Researcher: The binder covers a mostly helical surface of a bacterial MarR-family transcriptional regulator, where hydrophobic patches lie among polar and charged side chains.

The target sequence is MHEKSKEIAAYNSVLINKIDDFIKEKFKEYGYKDINPSNASVLCIVCRNGGKVKIGEIYDSLLKQKSTITESIKKLVKKGYLKKVKCTKDKRVTYVVVTEKAKIFQKDFNKISEELSNIIFEGFDKEEREILNDLIVRAINNFNKKELQS

The starting 70-residue minibinder is MERLPPEARERVRRLRREYSRIAARLSGGSPSGMFLNNVEFNRIFGDYTSEEEARRRFEEFRRRHESLLR

Structure prediction before any mutation:
């Protein structure tokens, strides 16, 4: 029991570090030195939602304070990834719109995500990937069972 | 998709927003986790041909992760 617990905790830690290092290297490789991960989250939300979203929808989509999100939008506008556009029919509504620079970033973000997935699961068949995910989920849910019993 | 009627496009956009909230909770808000969750986003919303298909894929995703979000 103790040996199995030590092994999984260490392996999870090593895996997370490998993932983080890979992403940092890919950002450097693709030339995205001017975007930090926090700003990337905001940019991805706008891109995922058709490239034009109401600013309030961004606030609803992230688990961050509105002020933090607003600062990220401001920086992304300054760096040329986003634009703010007021709705002509309702001036209370502000849209955040992606630029061509943001569309290029989103394509590279998708490519990096696929490269990461391909490295993690190299040599895994479909069943192995499903089993790995299911076992991790089961371990996580053991904590939820304890919370319900308390 | 732009090919869908405007009302269907808006309903799919609502699904995408709900996905974003779930993904943020699953990753704990980690920026690095957004890259891992992006593969699943593209599986759900990357190549569907109807609103029903996108909704079915999203509901399957939500069911698989429901216990993690409690």
């Amino acid at each position: 029991m103790h040996e199995k617990s030590k092994e999984i905790a260490a392996y999870n830690s090593v895996l997370i570090n490998k993932i983080d290092d890979f992403i940092k290297e890919k950002f450097k490789e693709y030339g995205y030195k001017d975007i930090n991960p926090s700003n990337a989250s905001v940019l991805c939300i706008v891109c995922r939602n058709g490239g034009k979203v109401k600013i309030g929808e961004i606030y609803d989509s992230l688990l961050k304070q509105k002020s933090t999100i607003t600062e990220s939008i401001k920086k992304l506008v300054k760096k040329g990834y986003l634009k703010k556009v007021k709705c002509t029919k309702d001036k209370r509504v502000t849209y955040v719109v992606v630029t061509e620079k943001a569309k290029i970033f989103q394509k590279d973000f998708n490519k990096i995500s696929e490269e990461l997935s391909n490295i993690i699961f190299e040599g895994f068949d479909k069943e192995e990937r499903e089993i790995l995910n299911d076992l991790i989920v089961r371990a996580i849910n053991n904590f939820n069972k304890k919370e319900l019993q308390s | 998709m732009e090919r869908l009627p405007p009302e269907a496009r808006e309903r799919v956009r609502r699904l995408r927003r709900e996905y974003s909230r779930i993904a943020a909770r699953l990753s704990g808000g980690s920026p690095s986790g957004m890259f891992l969750n992006n593969v699943e986003f593209n599986r759900i919303f990357g190549d569907y041909t109807s609103e029903e298909e996108a909704r079915r894929r999203f509901e399957e995703f939500r069911r698989r992760h429901e216990s993690l979000l409690r």

Modeller: Every structure and binding effect described here is computed, not measured. The binder's second helix supplies most of the starting contacts, with its first and third helices adding others.

Researcher: What do the binder changes N38G and F41M mean for target engagement?

Modeller: Far weaker engagement is predicted. In the second helix, Asn38 hydrogen-bonds to target Arg48, Asn110 and Ser113, while Phe41 rests against Arg48. The mutant has no reliable placement, perhaps partly because glycine cannot supply those bonds.

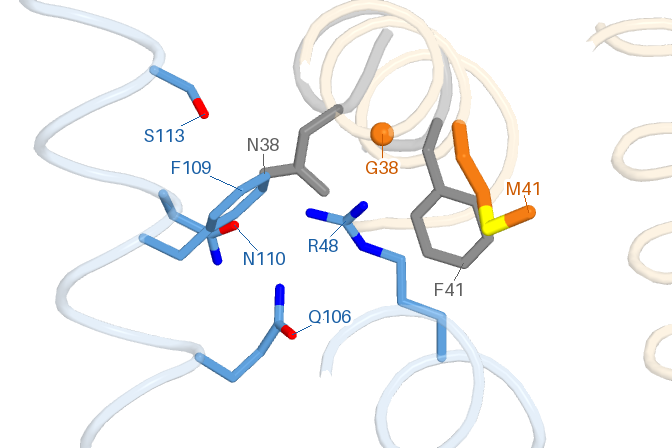
N38G and F41M near target Arg48, Asn110 and Ser113, with old side chains gray, new ones orange and target residues blue. Throughout, dashed lines are the polar contacts of just the one model drawn; the discussion ignores those that don't recur across predictions.

Researcher: Say what V39P and S67P do to the interaction.

Modeller: They are predicted to tighten it, making this mutant the running best. Pro39 only grazes target Ser113 and Ser117, where valine sat snugly, and Pro67 gives up hydrogen bonds to target Asn141 and Asn144. New contacts may compensate: binder Pro31 meets target Ser38, and binder Arg70 meets Asn144.

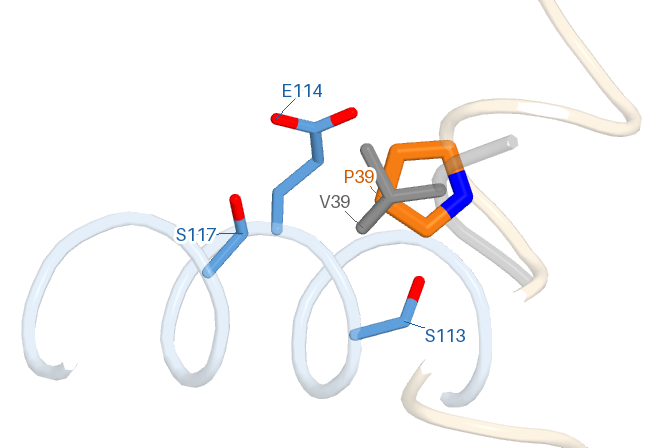
V39P beside target Ser113, Glu114 and Ser117.

Researcher: After R25Y, L36H and P39L, does the binder attach better?

Modeller: No, it is expected to attach far less well, with no dependable pose. Binder Arg25 and Pro39 make only light contact, but Leu36 lies against target Ile19 and Leu116, a hydrophobic patch that may suit polar histidine poorly.

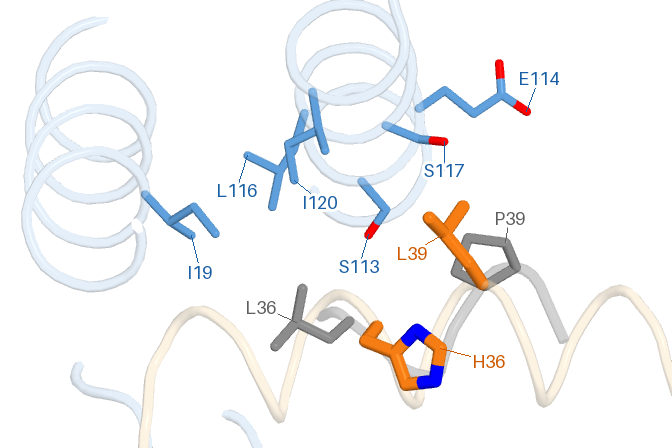
P39L and L36H with target Ile19, Ser113 and Leu116.

Researcher: Predict the consequence of A24L, N42Q and L68Q.

Modeller: Engagement is predicted to weaken. Leu24 adds target Leu62 to its Leu63 contact, Gln42 presses closer to target Asn110, and Gln68 still meets target Val137. The cost may come from polar glutamine against valine, or from losing binder Arg17's salt bridge to target Glu57 and binder Ser32's hydrogen bond to target Asp20.

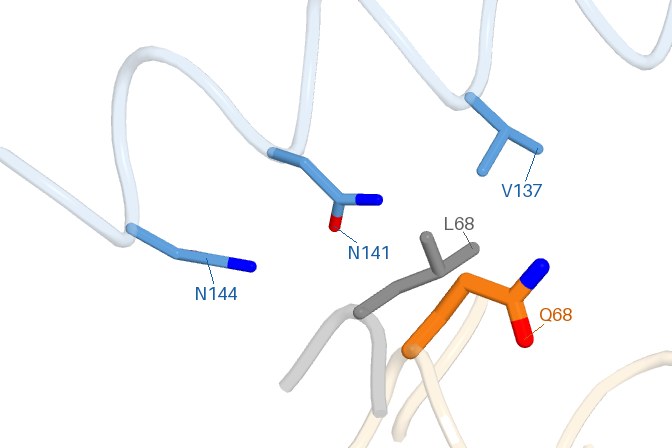
L68Q near target Val137, Asn141 and Asn144.

Researcher: What do R16N and F35W do to the interaction?

Modeller: They loosen it greatly in the prediction, leaving the pose uncertain. Binder Arg16 hydrogen-bonds to target Arg48's backbone, and Phe35 nestles among target Ile23, Phe27, Phe109 and Ile112. Asparagine may be too short, or tryptophan too bulky.

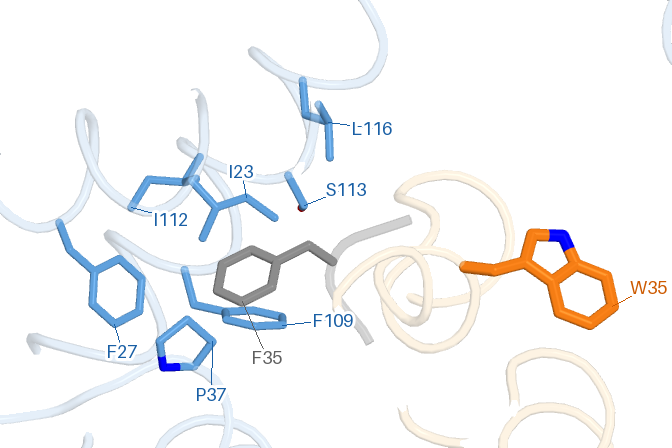
F35W laid onto the earlier design's pose, among target Ile23, Phe27, Phe109 and Ile112.

Researcher: Is attachment better after R17K and Y19F?

Modeller: Yes, modelled attachment improves, and both first-helix changes carry forward. Lys17 loses arginine's salt bridge and only brushes target Glu57, while Phe19 skims target Arg48 as tyrosine did. These contacts don't explain the gain.

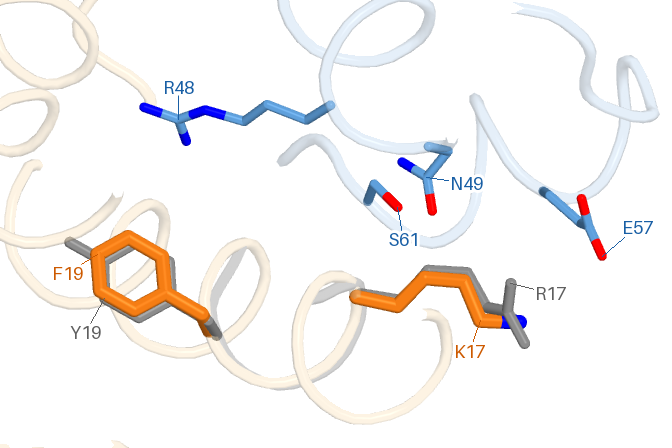
R17K and Y19F with target Arg48, Asn49, Glu57 and Ser61.

Researcher: How would F41Q and P67L affect engagement?

Modeller: Expect much weaker engagement. Gln41 adds a hydrogen bond to target Arg48, and Leu67 gains contacts with target Asn141 and Asn144. But binder Met34 leaves target Cys44 and Phe109, and binder Asn37 loses its bond to Arg48, which may outweigh those additions.

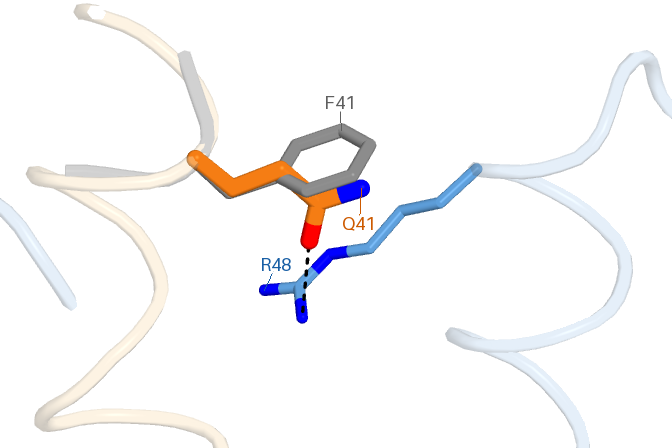
F41Q beside target Arg48.

Researcher: Say what R16E and L68F do to the interaction.

Modeller: They are predicted to loosen it sharply, and no convincing pose emerges. Glutamate cannot donate Arg16's hydrogen bond to the target backbone, and phenylalanine may fit poorly where the third helix's Leu68 meets target Val137.

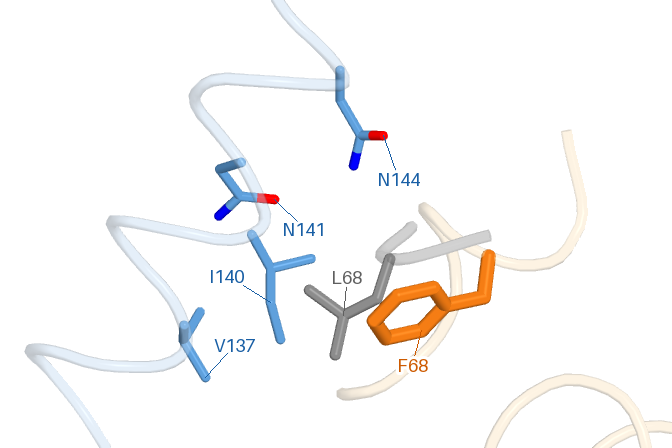
L68F laid onto the earlier design's pose, near target Val137, Ile140 and Asn144.

Researcher: Do R13K and R21G improve attachment?

Modeller: No, predicted attachment falls. Binder Arg13 leans on target Asn49 and forms a salt bridge with target Glu57, whereas lysine only grazes them despite its matching charge. Gly21 gives up a faint contact with target Asp60 and may make the first helix less stable.

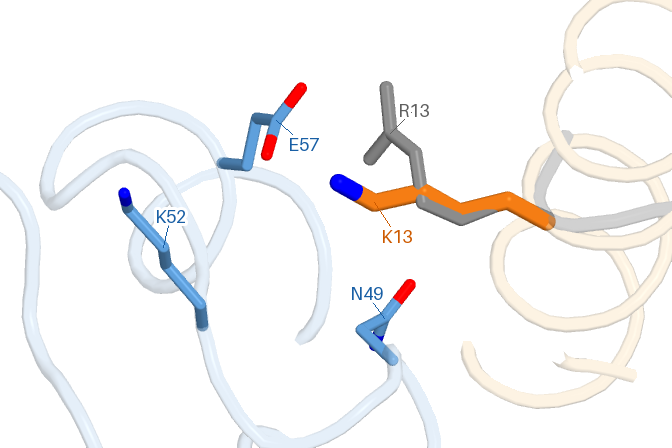
R13K with target Asn49, Lys52 and Glu57.

Researcher: Predict the effect of A24L and F35L on engagement.

Modeller: Computed engagement is far weaker. Leu24 spreads from target Leu63 onto Ser61 and Leu62. Leu35 keeps target Phe109 but exchanges Ile23, Phe27 and Ile112 for Pro37, Ala40 and Cys44. Binder Asn37 and Asn38 both lose hydrogen bonding, suggesting that the second helix sits differently.

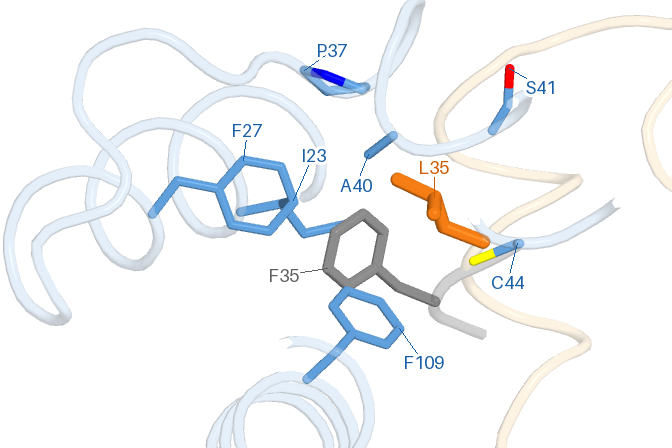
F35L among target Ile23, Phe27, Pro37, Ala40, Cys44 and Phe109.

Researcher: What happens to the interaction with P39K, F41E and R70T?

Modeller: It is expected to loosen greatly, with no trustworthy placement. In the running best, Pro39 meets target Ser113, Phe41 meets target Arg48, and terminal Arg70 meets target Asn144 and Glu147. New charges in the second helix may disrupt that fit, and threonine lacks arginine's reach.

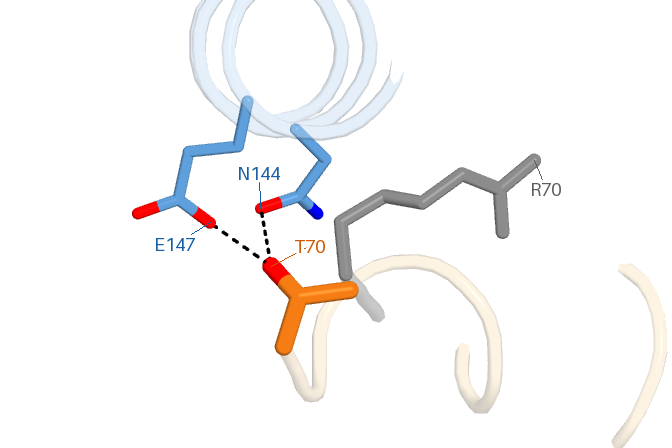
R70T near target Asn144 and Glu147.

Researcher: Does the binder attach better with S20G and G29K?

Modeller: No, it is predicted to attach far less well, and its position is unresolved. Ser20 and the loop residue Gly29 hardly touch the target, so lost contacts explain little. Removing a loop glycine while putting one in a helix might disturb the binder's fold.

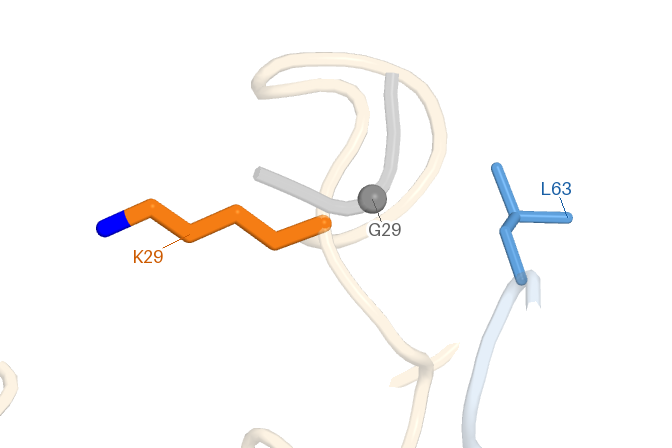
G29K laid onto the earlier design's pose, beside target Leu63.

Researcher: What follows for engagement from F35M and L68P?

Modeller: Weaker engagement is predicted. Met35 keeps phenylalanine's partners and adds target Ser113 and Leu116. Pro68, however, loses target Val137 and the backbone hydrogen bond to target Asn144, possibly because proline distorts the third helix's end.

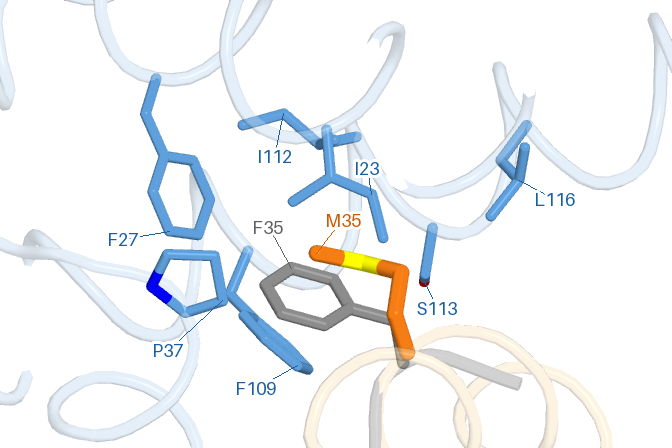
F35M among target Ile23, Phe27, Phe109, Ser113 and Leu116.

Researcher: Say what R16G and N38S do to the interaction.

Modeller: They loosen the modelled interaction. Gly16 loses the bond to target Arg48's backbone. Ser38 still bonds to Arg48 but appears too short to bridge to target Asn110 and Ser113 as asparagine does.

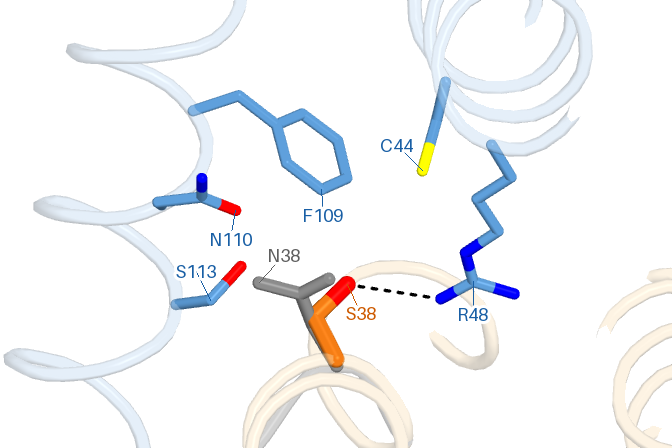
N38S with target Arg48, Asn110 and Ser113.

Researcher: Is attachment better after N42F and L68Y?

Modeller: No, it is predicted to be far poorer, without a credible pose. Phenylalanine cannot reproduce Asn42's hydrogen bond to target Asn110, and tyrosine may crowd Leu68's place against target Val137.

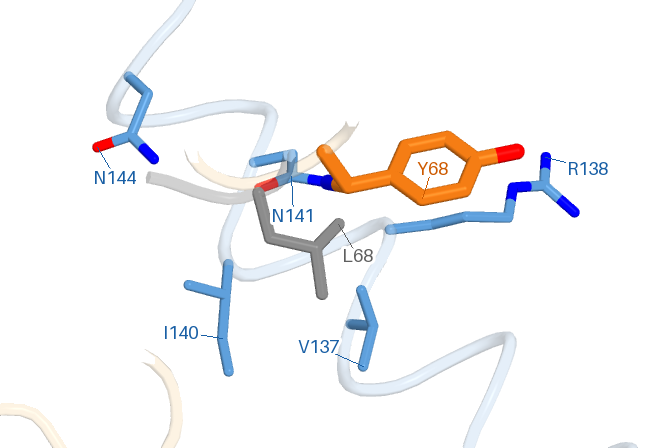
L68Y near target Val137, Ile140 and Asn144.

Researcher: Predict the consequence of R21I, P31F and F35A.

Modeller: Stronger engagement is predicted, so this becomes the running best. Where Pro31 met target Pro37 and Ser38, Phe31 reaches target Ile23, Phe27, Pro37, Ala40, Ser41, Cys44 and Phe109. Ala35 retains Ile23 and Phe109, plausibly making room for the ring arriving from a helical turn away. Ile21 only brushes target Asp60 and Ser61, though no change here can be credited alone.

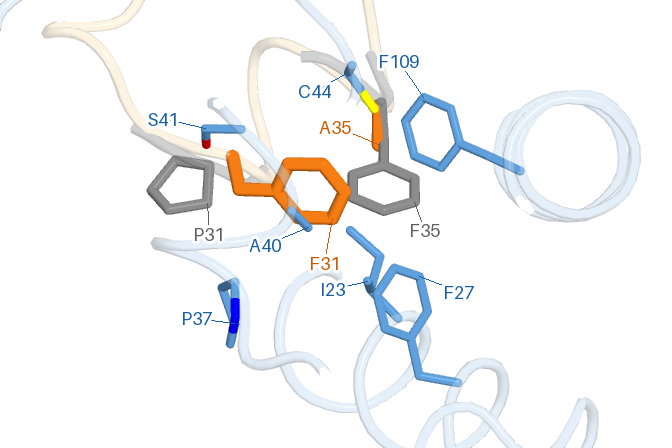
P31F and F35A among target Ile23, Phe27, Pro37, Cys44 and Phe109.

Researcher: Which design is best overall?

Modeller: That last mutant, predicted to be far better than the start. It carries R17K, Y19F, R21I, P31F, F35A, V39P and S67P.

Its sequence is MERLPPEARERVRRLRKEFSIIAARLSGGSFSGMALNNPEFNRIFGDYTSEEEARRRFEEFRRRHEPLLR

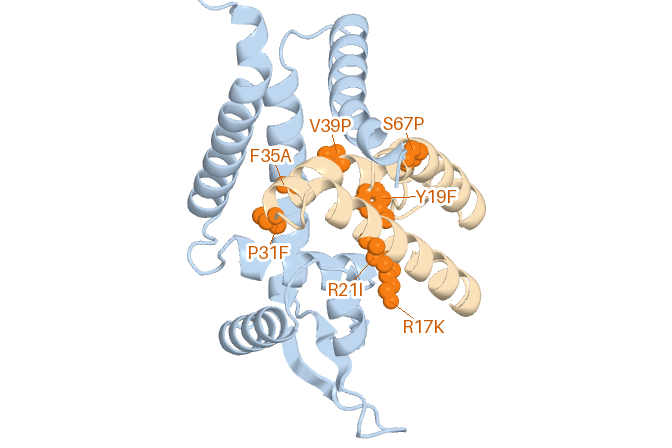
The whole final complex, with the target pale blue, the binder pale orange and side chains that differ from the start as orange spheres.

Researcher: What does this target want from a binder?

Modeller: The predictions favor a second helix that fills the hydrophobic pocket around target Ile23, Phe27 and Phe109, best with aromatic Phe31 paired with small Ala35. Alongside, they favor nonpolar Met34 and Leu36, Phe41's ring against target Arg48, and the amides of binder Asn37, Asn38 and Asn42 bonding across target Arg48, Asn110 and Ser113. On the other helices, they favor long, positive Arg13 and Arg16, reaching target Glu57 and the Arg48 backbone respectively, and aliphatic Leu68 against target Val137 and Ile140.

Because the changes come in groups, individual blame is an inference. Still, every mutant replacing binder Arg16, Asn38, Phe41 or Leu68 fares worse, as does every one putting glycine into a helix. The predictions favor avoiding those changes, and weighing any new contact against what is lost elsewhere.